User: How does a nanobody grip a site made largely of loops, where hydrophobic side chains lie among glycines, serines and charged groups? The target is a 2Fe-2S ferredoxin-type domain-containing protein from Pseudomonadota.

Target sequence: MTTLTVMPAGKTVEVSEGTTLLAALLGAEIAIPHKCEGQAKCGSCHIFVHEGRKGLSKIARLENEKLDSIVGVGSKSRLACQATVLGTEDVKIELLGFSSGF

Starting nanobody: EVQLVESGGGLVQPGGSLTLSCAASGFPVSYYDTAWYRQAPGKKRELVAGVVMRGRIFFMDSVKGRFTISRDNAKNSVYLQMNSLRAEDTAVYYCAALRLTDYGFPEIYWGQGTLVTVSS

The predicted pose of the binder on its target:
């Protein structure tokens, strides 16, 4: 089990290995946009990873391509629908106060 | 200090056109991602169009082919050309600029908004 901390609210969620950040957030009833149903076609599930980046699956080509087409992207950016918890370390993320893409 | 000022809003008939301007001061607009958002009464603010720092542009599906976005670095401004306007385009339009902090976390700066009303 991995502890996921969700900023700015500071809420914690226990997440099993193999769960995407999007699924974990929705299961905890934390509001996050997910227009494309987790298929990396949109940037609506864009979040920042503050800590525990190595506890998440590597960024794949489709995710990188989509991140290149949205605004507000930095080195800590992930799409929540594409980032899977590996169970190797705890993770801290932040929900953005703006829409980065469609 | 970053400041964004929108202008160009107004009342227009369906099928009409407007050009929105976003004048930036305190920073070169070319070093930021910039975007237009809109918020209709009783609705969530939504992203309409953007231009990333390196120049790639993108639009929401409902405005593709009707809206264009441009950045004029010499005037330090971003423009949203809106054609074939529809009633559902009625909203307050906001210009935004995004910058990475020293810690790699983006900050977003908002303009005050300009009202666009599409009505007969």
């Amino acid at each position: 089990m991995t502890t996921l901390t969700v900023m700015p609210a500071g809420k914690t969620v226990e997440v099993s290995e193999g769960t995407t950040l999007l699924a974990a957030l929705l299961g905890a009833e934390i509001a996050i946009p997910h227009k494309c149903e987790g298929q990396a076609k949109c940037g609506s599930c864009h979040i920042f990873v503050h800590e525990g980046r190595k506890g998440l699956s590597k960024i794949a080509r489709l995710e990188n391509e989509k991140l290149d087409s949205i605004v507000g992207v930095g080195s800590k950016s992930r799409l929540a629908c594409q980032a899977t918890v590996l169970g190797t370390e705890d993770v801290k993320i932040e929900l953005l106060g703006f829409s980065s893409g469609f | 200090e970053v400041q964004l000022v929108e202008s160009g809003g107004g009342l227009v008939q369906p099928g009409g056109s407007l050009t929105l301007s976003c004048a930036a001061s305190g920073f070169p607009v070319s070093y930021y991602d910039t975007a237009w958002y809109r918020q209709a009464p009783g609705k969530k603010r939504e992203l309409v169009a953007g231009v990333v720092m390196r120049g790639r542009i993108f639009f929401m599906d409902s405005v593709k082919g009707r809206f264009t976005i441009s950045r004029d670095n010499a005037k330090n401004s971003v423009y949203l050309q809106m054609n074939s306007l529809r009633a559902e385009d009625t909203a307050v339009y906001y210009c935004a600029a995004l910058r990475l902090t020293d810690y790699g976390f983006p900050e977003i700066y908002w303009g005050q908004g300009t009202l666009v009303t599409v009505s007969s």

Expert: It has to cover nonpolar surface while leaving polar groups hydrated or paired. All structures and outcomes here are computed predictions, not measurements. Numbering runs sequentially along each chain, without an antibody scheme.

User: The first candidate combines p.Asp33Trp and p.Phe59Ile. In CDR1, Asp33 rests on target Val71 and hydrogen-bonds to the Gly72 backbone; in CDR2, Phe59 grazes target Phe102. Is this a worse binder than the start, our baseline?

Expert: Yes, it is predicted to bind worse. No reliable pose emerges. Tryptophan may crowd the loop and forfeit the hydrogen bond, but either substitution could be responsible.

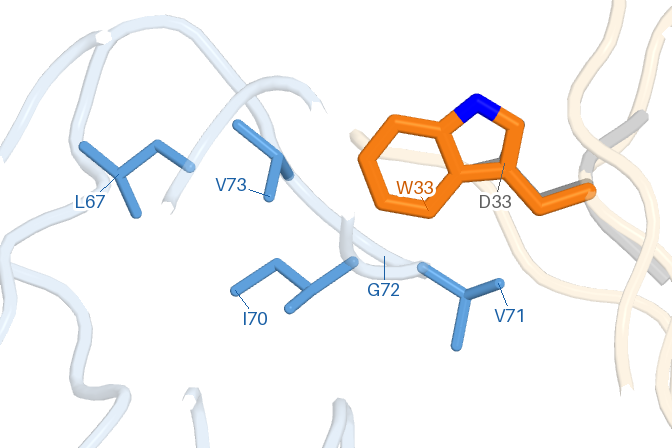
The p.Asp33Trp variant is laid onto the earlier pose near target Val71 and Gly72, with the old side chain gray, the new one orange and target residues blue. The close-ups each come from a single predicted structure, whose polar contacts are dashed; the discussion ignores those that don't recur across predictions.

User: In CDR3, Pro106 sits against target Phe48 and Phe98. True or false: with p.Pro106Ser, the nanobody no longer binds as well as the baseline.

Expert: False; predicted binding is about the same, and proline stays. Serine makes a backbone hydrogen bond to target Glu94, and binder Phe105 reaches target Met7, while binder Phe58 leaves target Ile70 and Val71. The gains may offset the lost packing.

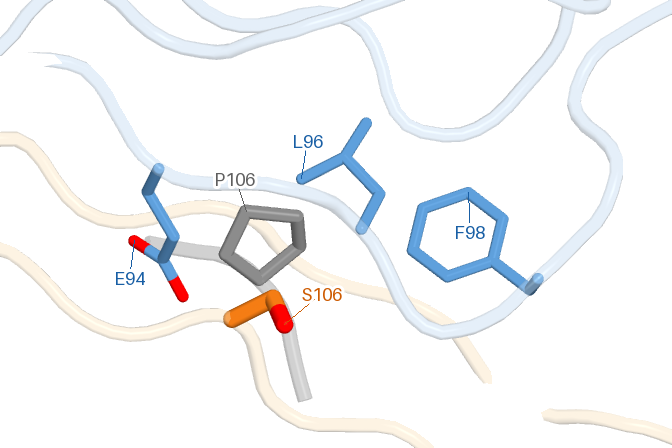
The p.Pro106Ser site appears with target Glu94, Leu96 and Phe98, the old binder laid onto the new pose.

User: In CDR2, Arg56 brushes target Asp68 and Ser69, and Phe59 brushes target Phe102. Can a candidate with p.Arg56Tyr and p.Phe59Gly out-bind the baseline?

Expert: No, it is predicted to fall short, with no dependable placement on the target. Such faint original contacts hardly explain that, although glycine might loosen the binder's backbone.

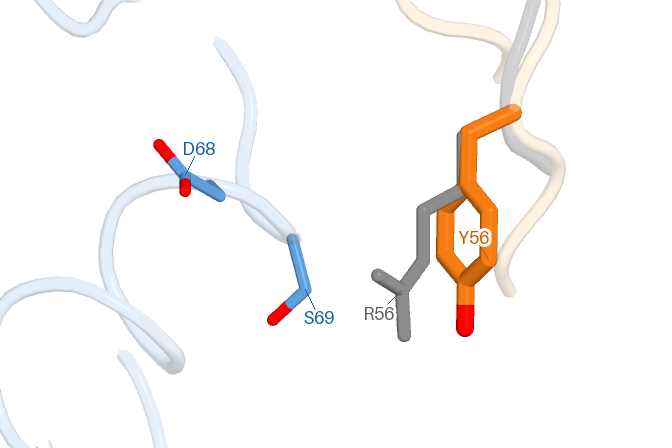
The p.Arg56Tyr variant is laid onto the earlier pose beside target Asp68 and Ser69.

User: The binder's Leu98, in CDR3, touches target Val71, Gly72 and Phe98. Does p.Leu98Gln push affinity up or down?

Expert: Down, by prediction, and the bound arrangement becomes uncertain. A polar amide is probably a poor replacement for leucine between a valine and an aromatic ring.

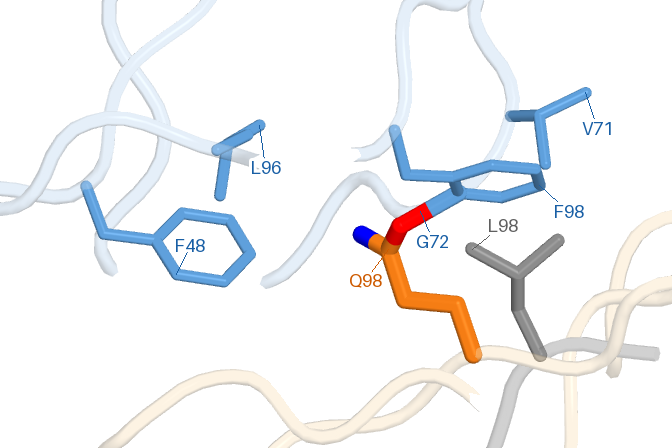
The p.Leu98Gln site is shown with target Val71, Gly72 and Phe98.

User: Ile108 in CDR3 also leans on target Phe98. Is the binder worse after p.Ile108Leu?

Expert: No, it is expected to bind about the same, so isoleucine stays. Leucine meets the same ring, and its similar size and hydrophobicity seem sufficient.

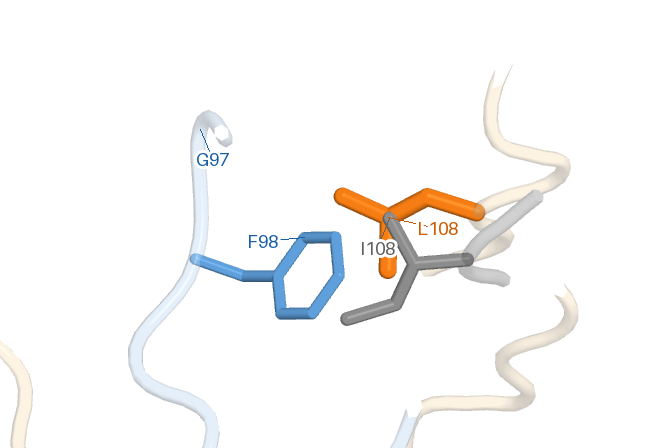
The p.Ile108Leu site lies beside target Gly97 and Phe98.

User: Phe105 in CDR3 contacts target His50. True or false: p.Phe105Trp weakens binding relative to the baseline.

Expert: False; modelled binding improves, and this candidate becomes the baseline. Tryptophan keeps target His50 and adds Phe48, suggesting that its larger ring spans more surface in this pose.

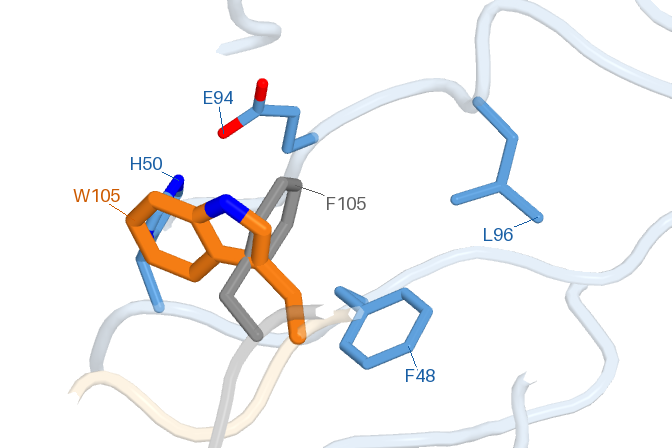
The p.Phe105Trp site is shown with target Phe48, His50, Glu94 and Leu96.

User: Binder Phe59 skims target Phe102, while Tyr103 in CDR3 hydrogen-bonds through its backbone to target Lys76. Can p.Phe59Ile with p.Tyr103Asp out-bind the new baseline?

Expert: No, it falls far short in the prediction and lacks a trustworthy pose. Aspartate could in principle keep a backbone bond, so the contacts leave this unexplained. Both candidates containing p.Phe59Ile lose ground, but neither isolates it.

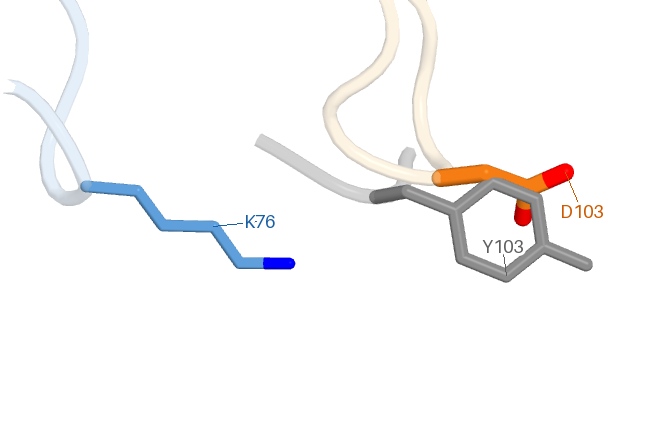
The p.Tyr103Asp site appears beside target Lys76.

User: Binder Trp105 covers target Phe48 and His50, and Pro106 meets target Phe48 and Phe98. Which way do p.Trp105Glu and p.Pro106Tyr together move affinity?

Expert: Down, as computed. Glu105 finds no lasting contact, though Tyr106 keeps both phenylalanines and hydrogen-bonds to the target's Gly97 backbone. Binder Arg56 gains a bond to the target's Asp68 backbone, while binder Leu98 loses target Gly72. Removing tryptophan's packing may hurt, but this pair cannot establish that.

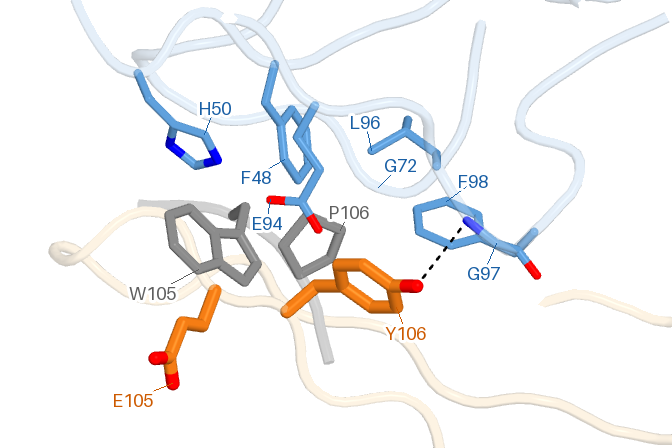
The p.Pro106Tyr and p.Trp105Glu sites are shown with target Phe48, His50, Gly97 and Phe98.

User: Is the binder worse with p.Pro106Tyr alone, replacing the proline against those two phenylalanines?

Expert: Yes, predicted binding is worse even with Trp105 intact. Tyrosine touches target Glu94, Leu96 and Phe98 and bonds to the Gly97 backbone, but gives up Phe48. Its bulk may disturb how CDR3 sits.

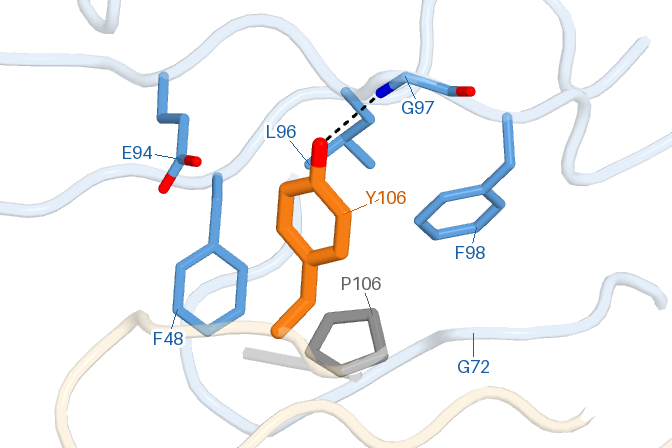
The p.Pro106Tyr site appears among target Phe48, Glu94, Leu96, Gly97 and Phe98.

User: Val52 in CDR2 rests on target Val71; Gly104 in CDR3 only skirts target Phe48, Gly74 and Lys76. True or false: with p.Val52Thr and p.Gly104Asp, binding falls below the baseline.

Expert: False; it is predicted to bind better, and both substitutions carry forward. Asp104 hydrogen-bonds to the backbone and side chain of target Ser75 and lies against Lys76. Thr52 only brushes target Asp68, Ile70 and Val71. A carboxylate plausibly suits the serine and lysine, though the two substitutions' contributions are not separated.

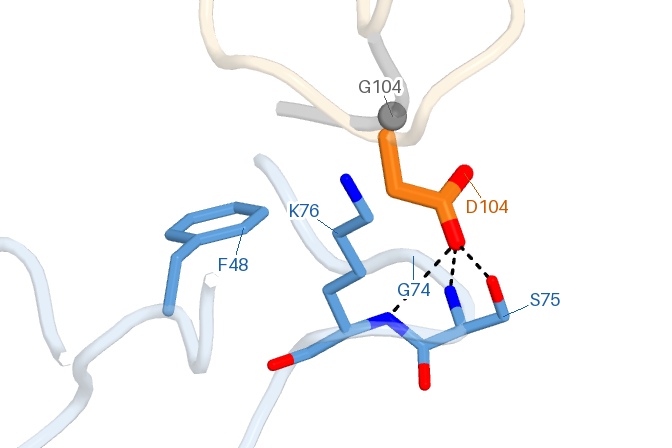
The p.Gly104Asp site is shown with target Phe48, Gly74, Ser75 and Lys76.

User: Binder Phe59 still grazes target Phe102, and Pro106 still meets target Phe48 and Phe98. Can p.Phe59Glu with p.Pro106Ala beat this baseline?

Expert: No, its predicted binding is weaker. Glu59 remains in marginal contact. Ala106 keeps target Phe48 and makes a backbone bond to Glu94 but loses Phe98, while binder Arg56 bonds to the target's Asp68 backbone. The cost could come from reduced packing or from the new charge.

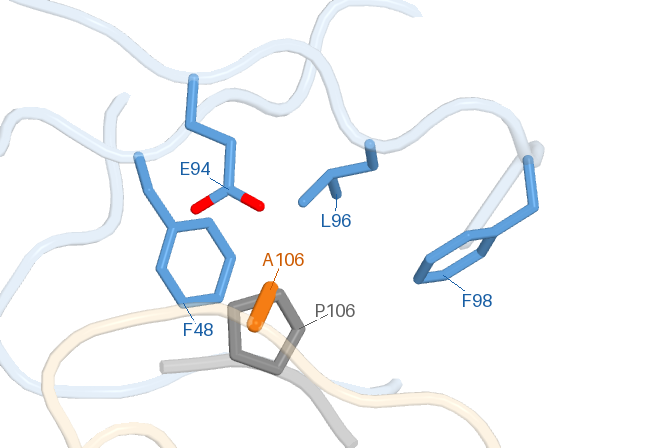
The p.Pro106Ala site appears with target Phe48, Glu94, Leu96 and Phe98.

User: Binder Trp105 now lies against target His50 and Glu94. Does restoring phenylalanine with p.Trp105Phe send affinity up or down?

Expert: Up, by a large predicted margin, making this the baseline. Phe105 settles against target Phe48, Glu94 and Leu96. The preference between the rings reverses once binder Thr52 and Asp104 are present, perhaps because the loop now sits where the smaller ring fits better. An earlier choice can be worth revisiting when its neighbours change.

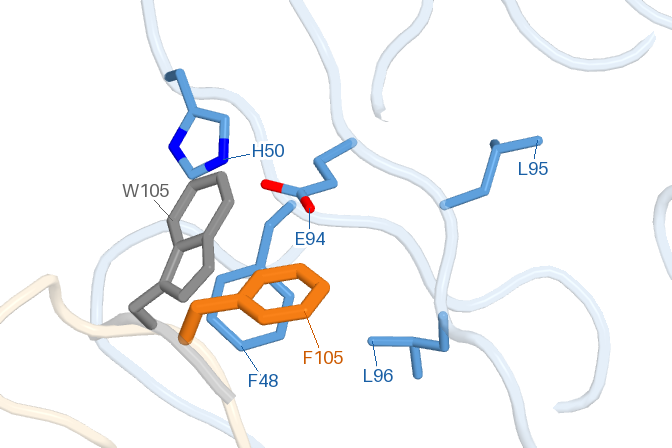
The p.Trp105Phe site is shown with target Phe48, His50, Glu94 and Leu96.

User: In CDR3, Leu100 touches target Phe48, Val73 and Gly74, while Asp104 engages target Ser75 and Lys76. Is the binder worse after p.Leu100Tyr and p.Asp104Gln?

Expert: Yes, far worse in the prediction. Tyr100 keeps leucine's partners and adds target Lys76, but Gln104 holds no stable contact, and binder Phe105 and Pro106 both lose target Leu96. A missing polar anchor, added bulk or both may shift the loop.

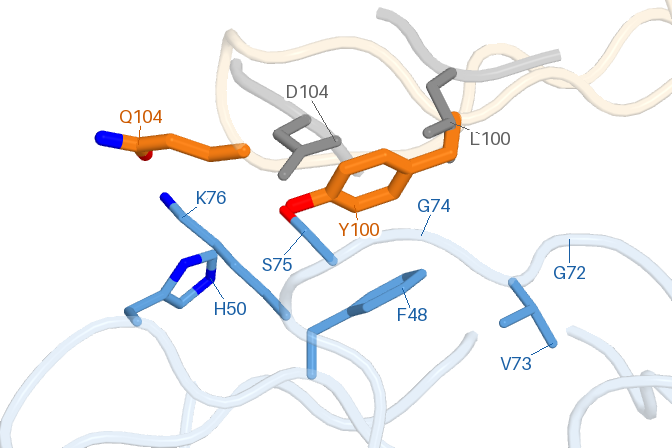
The p.Leu100Tyr and p.Asp104Gln sites appear with target Phe48, Val73, Gly74, Ser75 and Lys76.

User: Binder Phe105 contacts target Phe48, Glu94 and Leu96. True or false: with p.Phe105Lys, the nanobody no longer matches the baseline.

Expert: True, it is expected to bind much less well. Lysine forms a salt bridge with target Glu94 but abandons Phe48 and Leu96, and binder Phe58 loses target Gly101. The charge pair apparently cannot repay the lost hydrophobic packing.

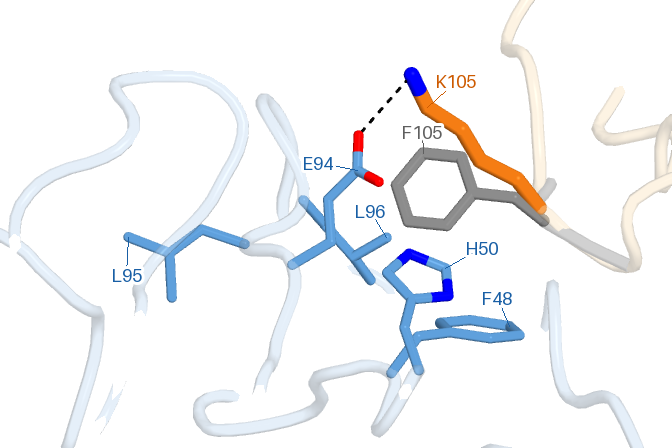
The p.Phe105Lys site is shown with target Phe48, Glu94 and Leu96.

User: Binder Ile108 rests on target Phe98. Can the p.Ile108Tyr candidate out-bind the baseline?

Expert: No, it is predicted to fall far short. Tyrosine keeps target Phe98, touches Gly97 and bonds to its backbone. Other contacts form with target Gly72 and Ser99, but binder Leu47 loses target Ser99 and Ser100, and binder Phe58 loses target Gly101. Since leucine is tolerated earlier, the larger ring may be displacing the target's C-terminal stretch.

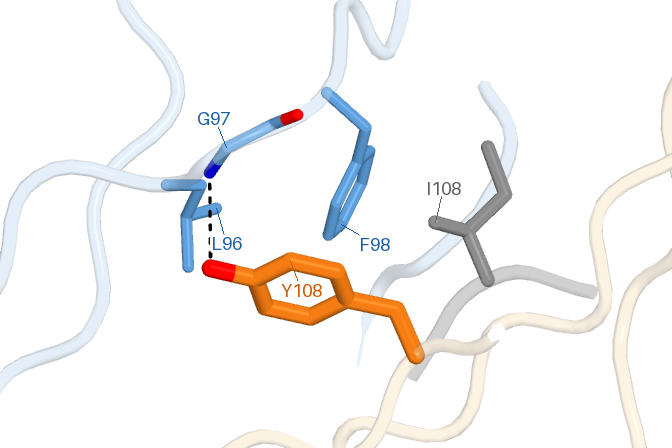
The p.Ile108Tyr site lies beside target Leu96, Gly97 and Phe98.

User: In this baseline, binder Pro106 nestles among target Phe48, Gly72, Leu96 and Phe98. Does p.Pro106Lys raise or lower affinity?

Expert: It lowers predicted affinity sharply. Lysine keeps only Phe48 of those partners and forms a salt bridge with target Glu94, while binder Asp104 loses its bond to target Ser75. A long, charged chain probably fits this nonpolar niche poorly.

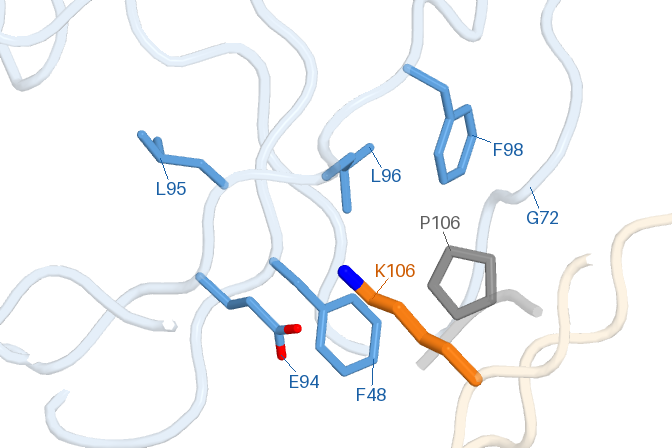
The p.Pro106Lys site appears with target Phe48, Gly72, Glu94, Leu96 and Phe98.

User: Is the binder worse when p.Pro106Asp replaces the proline in that same niche?

Expert: Yes, computed binding is far worse. Aspartate has no persistent partner. Binder Asp104 loses target Ser75 and Lys76, and binder Leu47 loses target Ser100, although binder Asp102 picks up Ser75 and Leu100 reaches target Gly72. Burying a carboxylate here is likely costly enough to rearrange the loop.

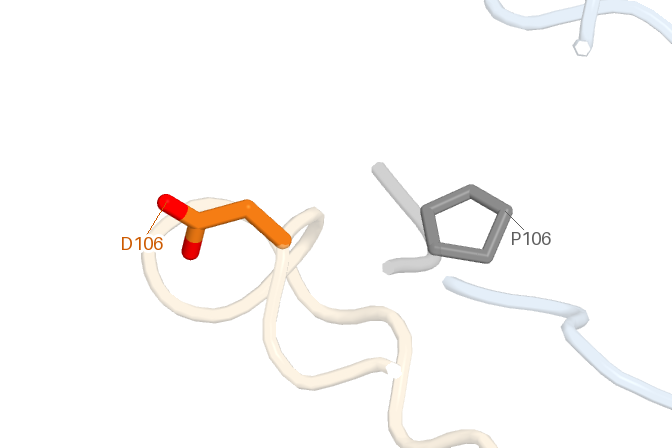
The p.Pro106Asp site is shown with the old binder laid onto the new pose and no target residue near enough to draw.

User: Binder Arg56 now touches target Ser69, and Pro106 has the same partners as before. True or false: p.Arg56Lys with p.Pro106Leu binds less well than the baseline.

Expert: True, far less well by prediction. Lys56 shifts to target Asp68, and Leu106 retains only target Phe98. Binder Asp104 gains a salt bridge with target Lys76, but binder Leu47 and Phe58 lose contacts along the target's C-terminal stretch. Leucine may lack proline's compact fit, though the other substitution could contribute.

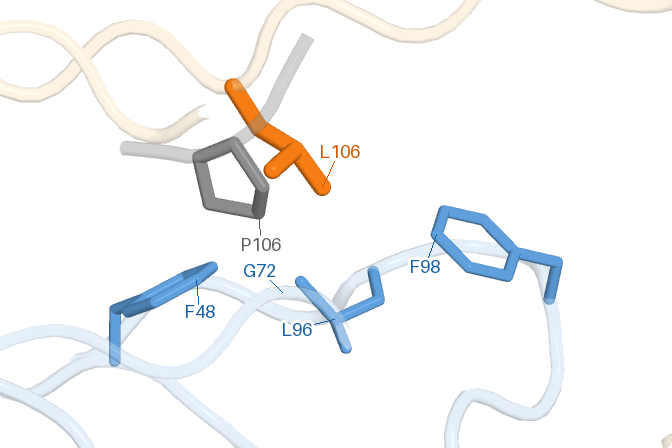
The p.Pro106Leu site appears among target Phe48, Gly72, Leu96 and Phe98.

User: Which design comes out best overall?

Expert: The one carrying p.Val52Thr and p.Gly104Asp, with position 105 back at phenylalanine. It is predicted to bind far better than the start, with moderate confidence in the modelled interface.

Final sequence: EVQLVESGGGLVQPGGSLTLSCAASGFPVSYYDTAWYRQAPGKKRELVAGVTMRGRIFFMDSVKGRFTISRDNAKNSVYLQMNSLRAEDTAVYYCAALRLTDYDFPEIYWGQGTLVTVSS

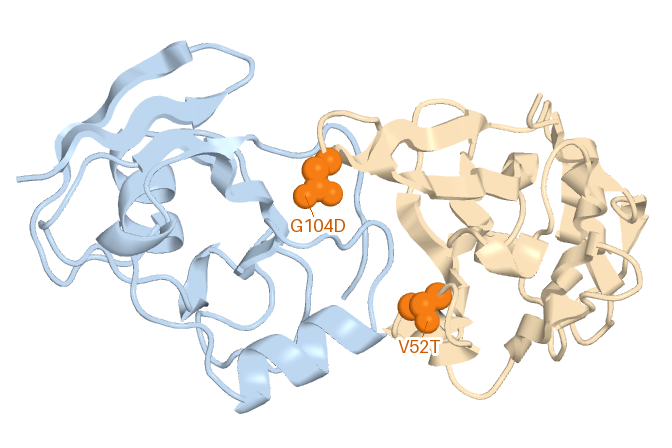
The whole final complex shows the target in pale blue and the binder in pale orange, with the side chains from p.Val52Thr and p.Gly104Asp as orange spheres.

User: What does this target want from a binder?

Expert: The predictions favor a closely fitted, hydrophobic CDR3 over target Phe48, Val71, Leu96 and Phe98. On the binder, that means aliphatic Leu98, Leu100 and Ile108, compact Pro106, and an aromatic ring at 105, preferably phenylalanine once Thr52 and Asp104 are present. Leucine at 108 and serine at 106 tie in the starting background. At the polar edge, Asp104 meets target Ser75 and Lys76, and is favored together with Thr52, which touches target Ile70.

Binder Asp33 and Tyr37 hydrogen-bond to the target backbone at Gly72 and Ser99, while nonpolar Leu47, Phe58 and Met60 gather around target Phe102. Their roles rest on modelled contacts, since none is varied alone.

The predictions disfavor glutamine at binder position 98, lysine at 105, charge or bulk at 106, and tyrosine at 108. Here, a new hydrogen bond or salt bridge is not expected to help when it comes at the cost of the surrounding packing.